Mutating a nanobody against a Pseudoalteromonas HEPN domain

The surface this nanobody covers is a patch of helices and an adjoining loop on a HEPN domain-containing protein from an unclassified Pseudoalteromonas. It mixes acidic and basic side chains with a few hydrophobic ones.

The target, possibly one domain of a longer protein: MKDEKYISLVCDCLLAFQMLEEGLKILIIGSYEIIAKSTPEEIDFKFDYGSIDDLALKMLIKKYIAVTSNNELIQALKSKDLTKWRNFFAHNAFHHELMKRNSKSQYTEHSYEDLMLVREKIHRLNNDLTKEVIKLRKVKDSI

The starting nanobody: DVQLQASGGGSVQAGGSLRLSCVASQNVLDFISLGWYRQVPGSQRERVALISDDGTDYAGSVEGRFTISRDNAKNSIYLQMNNLKPEDSAVYYCRALTSSEYWGQGTQVTVSS

Every structure and binding effect here is computed, not measured. Each mutant is compared with the parent sequence, meaning the best design up to that point. Mutations are always in the binder, and target residues are identified as such.

The first mutant is D53E/S100P. D53 in CDR2 forms salt bridges with target K80 and K121, while S100 in CDR3 has no steady partner. The modelled interaction gets much weaker, and the binder cannot be placed reliably. The longer acid may misalign the bridges, or proline may distort CDR3.

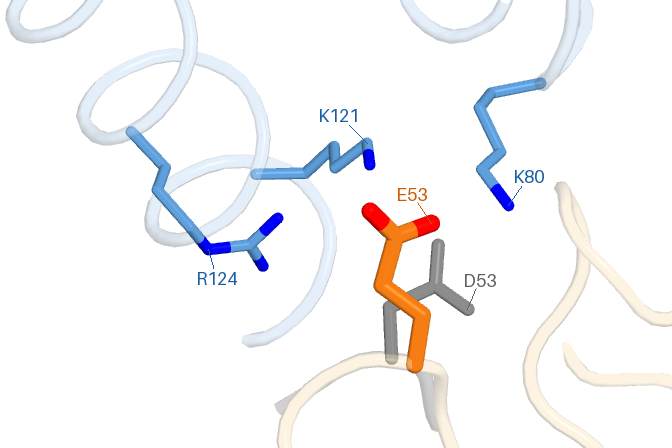
D53E overlaid on the parent's pose near target K80, K121 and R124, with the old side chain gray, the new one orange and target residues blue. The close-ups each come from a single predicted structure, whose polar contacts are dashed; the text counts only contacts that most of the models share.

D30G/S52L changes CDR1's D30, whose backbone hydrogen-bonds to that of target K80, and CDR2's S52, which has no lasting contact. The pair is predicted to be beneficial and becomes the parent sequence. G30 grazes target Q75, A76, S79 and K121, and L52 brushes target L117. Binder L29 now rests on target Q75, and the L29 and F31 backbones bond to target K121. Glycine may let CDR1 settle differently, though the leucine could also contribute.

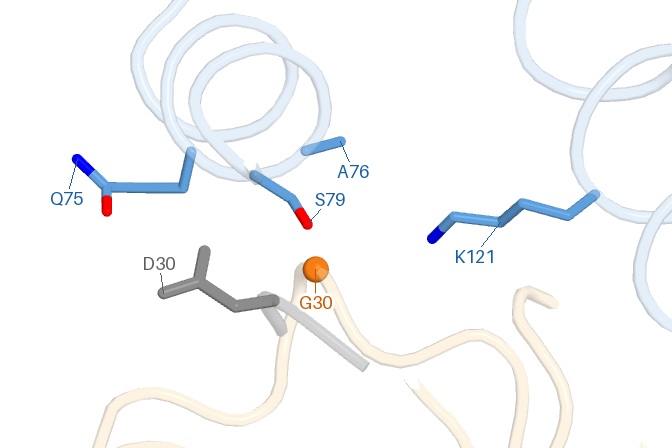
D30G, with the old binder overlaid on the new pose, beside target Q75, A76, S79 and K121.

R95Y/L97I alters two CDR3 residues that meet target D114, R95 through a salt bridge and L97 through packing. It is predicted to be strongly deleterious, with no dependable binding mode. Losing the positive charge opposite the aspartate is a plausible cause.

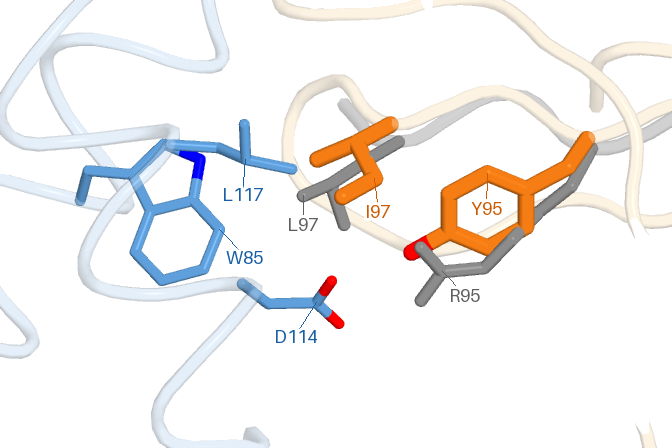
R95Y/L97I superimposed on the parent's pose, with target W85, D114 and L117.

In L29Y/I32S, both mutations fall in CDR1. L29 contacts target Q75 and K121, and I32 lies against target W85, L117, V118 and K121. The modelled interaction becomes far weaker, and no convincing complex forms. Serine probably leaves that largely hydrophobic patch uncovered, and tyrosine may be too bulky.

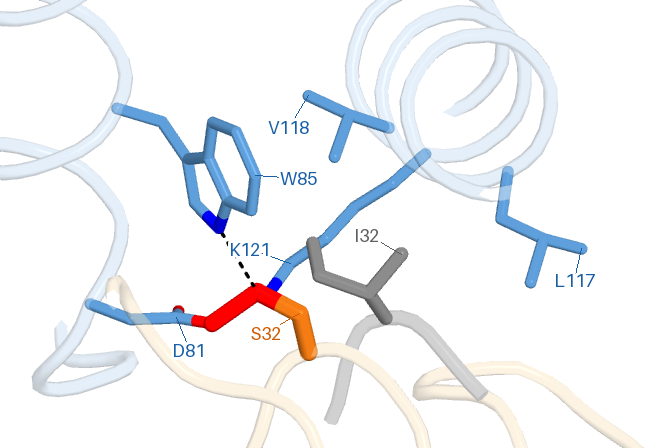
I32S among target D81, W85, L117, V118 and K121.

N27L/L50W replaces CDR1's N27, which just reaches target Q75, and CDR2's L50, which sits on target L117. The predicted effect is deleterious. Neither new side chain holds a contact, and binder L29 loses target Q75 and K121. New salt bridges, from binder R47 to target D114 and binder D53 to target R124, suggest that the nanobody shifts, perhaps to accommodate the tryptophan.

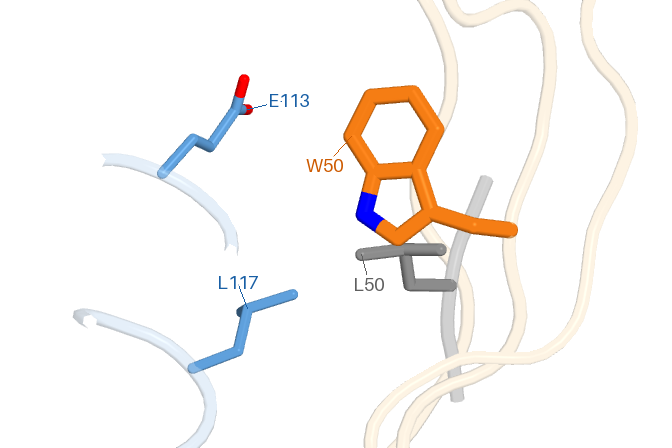
L50W beside target E113 and L117.

L29F/L50E revisits the leucines lying on target Q75 and L117, respectively. Here the modelled interaction weakens sharply, leaving the pose unresolved. Glutamate is a poor partner for a leucine, although the aromatic ring at position 29 could also be responsible.

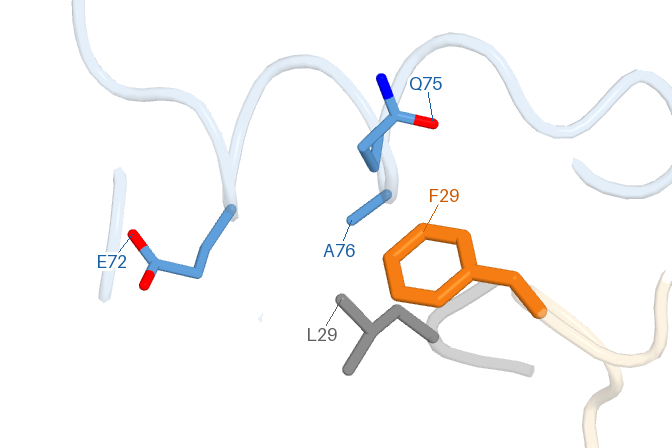
L29F near target E72, Q75 and A76.

D54S/E101Q removes two acids: D54 in CDR2, salt-bridged to target R124, and E101 in CDR3, close to the similarly charged target D114. The modelled interaction gets stronger, and both mutations are carried forward. S54 still leans on target R124, while Q101 has no steady contact. CDR1 gives up its backbone bonds to target K121, and its Q26, N27 and L29 now hydrogen-bond to target K80. Relief of charge repulsion is a reasonable explanation, but neither mutation is tested alone.

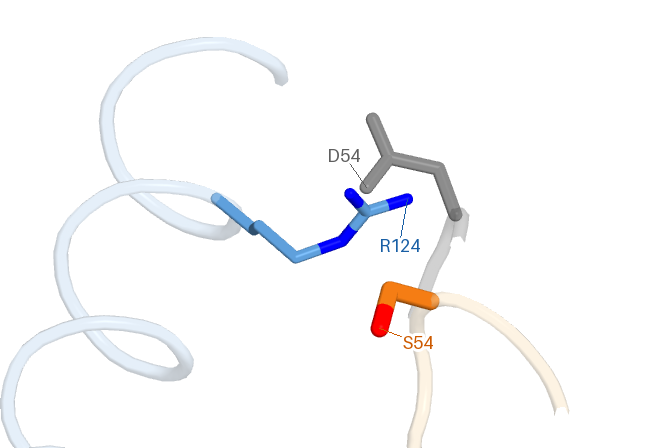
D54S next to target R124.

Next comes I32W/S99T. I32 covers the patch around target W85 and V118, while S99 in CDR3 hydrogen-bonds to target D81 and touches target K84. This mutant is predicted to be beneficial and takes over as the parent sequence. W32 spreads across target S79, L82, W85, V118, K121 and I122 and hydrogen-bonds to the target K80 backbone. T99 keeps serine's contacts and adds target W85, though binder T98 loses its backbone bond to that residue. Both larger side chains seem to fill the interface more completely.

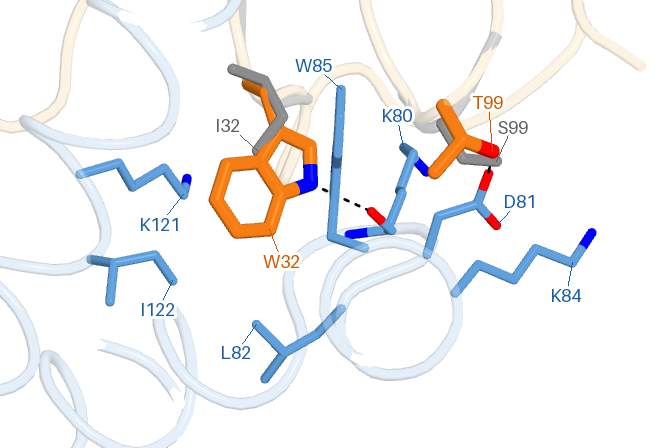
I32W/S99T with target K80, D81, L82, K84, W85, K121 and I122.

D53I/L97T swaps out the aspartate paired with target K121 and the leucine against target D114. A much weaker modelled interaction follows, without a trustworthy pose. Isoleucine cannot form the salt bridge and threonine offers less nonpolar surface, so either could matter.

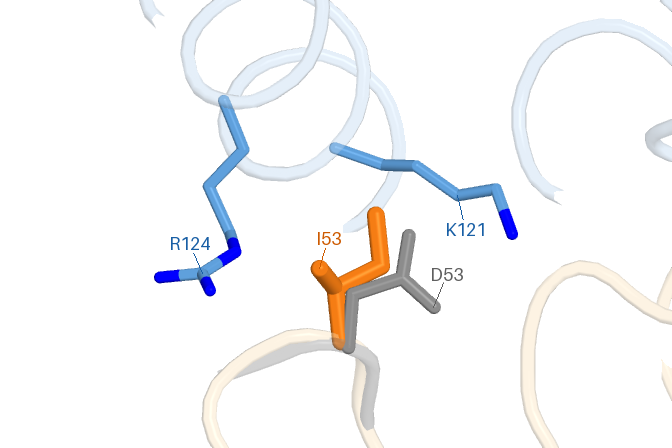
D53I placed on the parent's pose near target K121 and R124.

F31V/D53Q changes the same aspartate along with CDR1's F31, which rests on target K80. The combination is predicted to be highly deleterious, and the binder finds no settled position. Glutamate, isoleucine and glutamine all fare badly at 53, hinting that both charge and length count, though each comes with a second mutation.

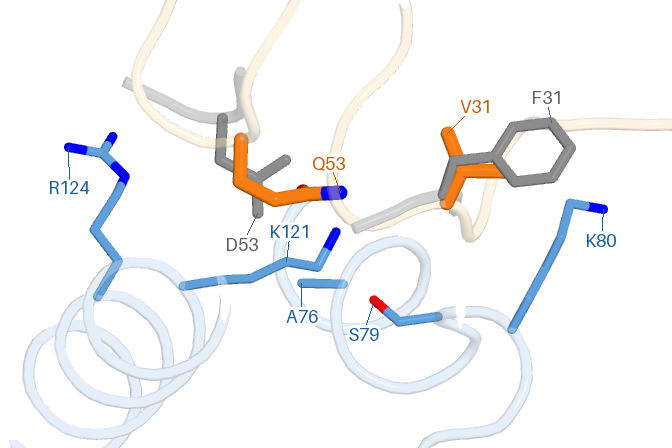
F31V/D53Q overlaid on the parent's pose, with target A76, S79, K80, K121 and R124.

R95H/L97N returns to the arginine and leucine that meet target D114. The modelled interaction gets far weaker, with no reliable docking. Histidine is shorter than arginine and mostly uncharged, so it probably cannot keep the bridge, and asparagine is a polar substitute for leucine.

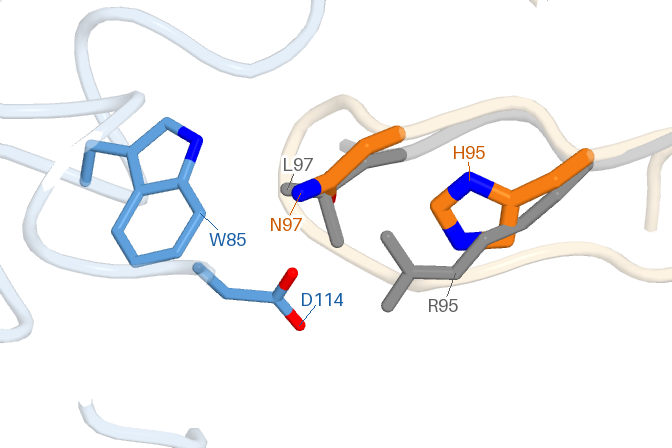
R95H/L97N set on the parent's pose beside target W85 and D114.

G30K/R95M involves G30, now bonded backbone to backbone with target K80, and R95, the partner of target D114. The prediction is strongly deleterious, and the complex is poorly defined. Methionine keeps much of arginine's length without its charge, while the new lysine may be repelled by nearby target lysines.

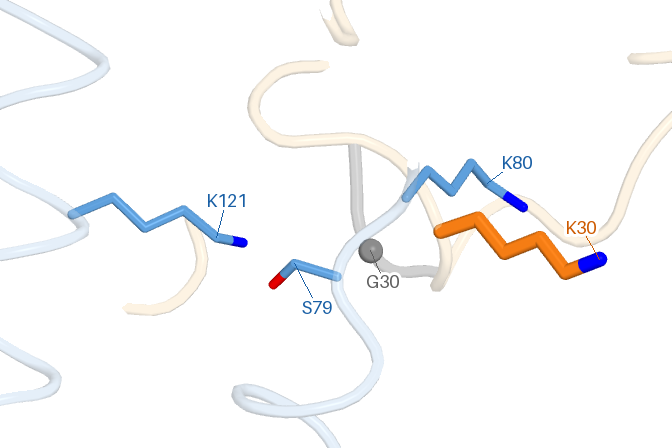
G30K superimposed on the parent's pose near target S79, K80 and K121.

W32L/S54D replaces the tryptophan spanning target L82, W85 and I122, and the serine that now hydrogen-bonds to target E120 and touches target R124. The modelled interaction gets weaker. L32 covers the same target residues that isoleucine did, and D54 regains the bridge to target R124, but binder N27 and L29 lose their bonds to target K80. The restored bridge apparently cannot offset the contacts given up.

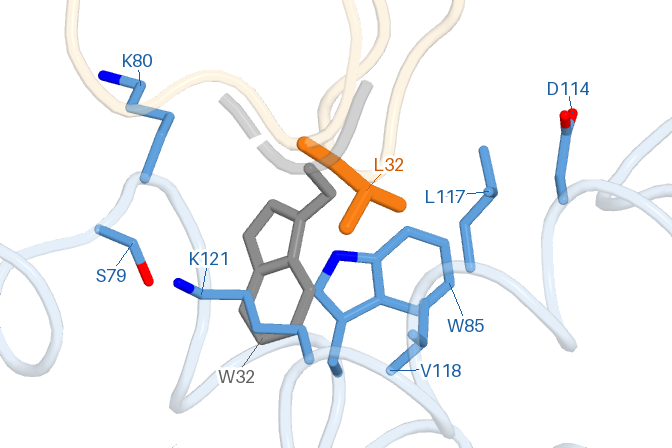
W32L among target S79, K80, W85, D114, L117, V118 and K121.

L52W/S54Q enlarges two CDR2 residues, L52 on target L117 and S54 by target E120 and R124. It is predicted to be severely deleterious. W52 keeps target L117 and hydrogen-bonds to target E120, and Q54 lies against target E120 and R124, so local contacts do not explain the drop. Binder N27 and L29 do lose bonds to target K80, which may mean the added bulk displaces CDR1.

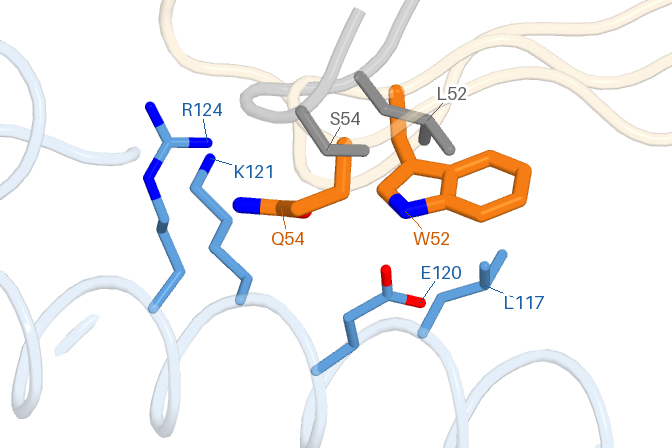
L52W/S54Q facing target L117, E120, K121 and R124.

L29I/L97A changes L29, which touches target Q75 and bonds through its backbone to target K80, and L97, which lies on target D114. The modelled interaction weakens greatly, and no clear pose emerges. Branching near the backbone may disturb CDR1, or alanine may leave a gap under CDR3.

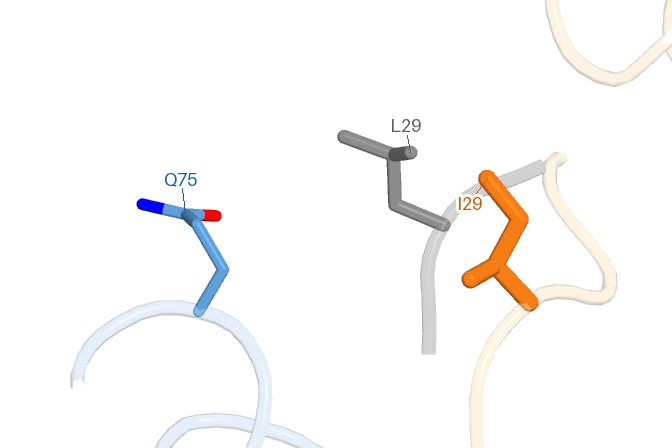
L29I beside target Q75.

G30T/T99V alters the glycine bonded to the target K80 backbone and the threonine that hydrogen-bonds to target D81 and touches target K84 and W85. These mutations are predicted to be very deleterious, leaving the binder's placement uncertain. Valine has threonine's shape but lacks the hydroxyl that serine and threonine offer the aspartate, and threonine at 30 may restrict the loop.

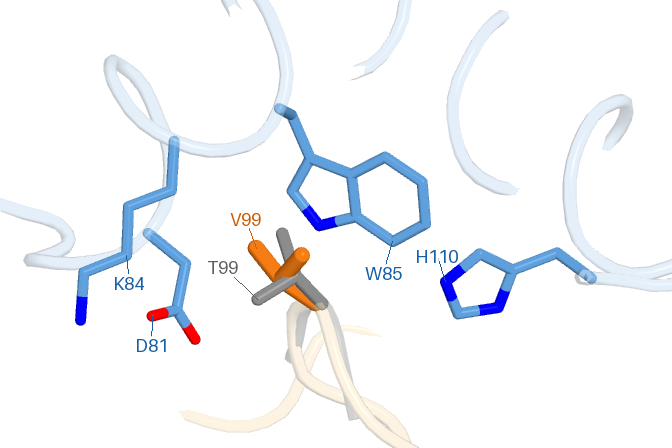
T99V with target D81, K84, W85 and H110.

The best design overall carries D30G/I32W/S52L/D54S/S99T/E101Q. Its modelled interaction is far stronger than the starting nanobody's, and its interface is predicted with confidence.

Its sequence: DVQLQASGGGSVQAGGSLRLSCVASQNVLGFWSLGWYRQVPGSQRERVALILDSGTDYAGSVEGRFTISRDNAKNSIYLQMNNLKPEDSAVYYCRALTTSQYWGQGTQVTVSS

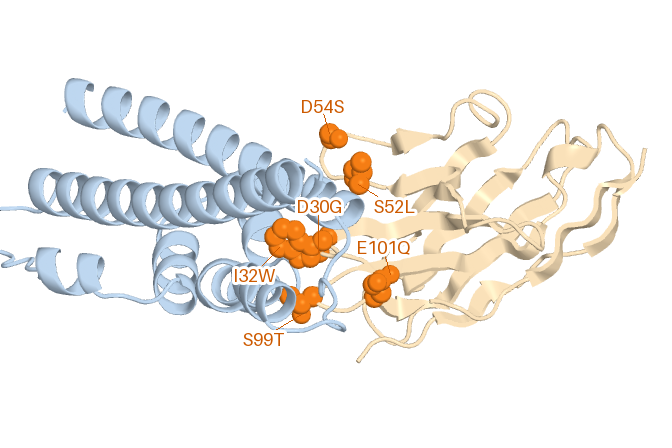
The whole final complex, with the target pale blue, the binder pale orange and side chains that differ from the start as orange spheres.

For this target, the predictions favor a CDR1 that gathers around target K80, with hydrogen bonds from Q26, N27 and the L29 and G30 backbones, and F31 alongside. They favor a large aromatic at binder position 32 for the hydrophobic patch of target L82, W85, V118 and I122. In CDR2, the preferred set is leucines at 50 and 52 on target L117, aspartate at 53 for target K121 and a small polar residue at 54. In CDR3, it is R95 and L97 against target D114, hydroxyl side chains at 98 and 99 for target D81, and a neutral residue at 101.

The predictions disfavor replacing binder D53, R95, L29 or L97, putting tryptophan at 50 or 52, shrinking position 32 and removing the hydroxyl at 99. Because every mutation comes paired with another, each of these single-position preferences remains an inference.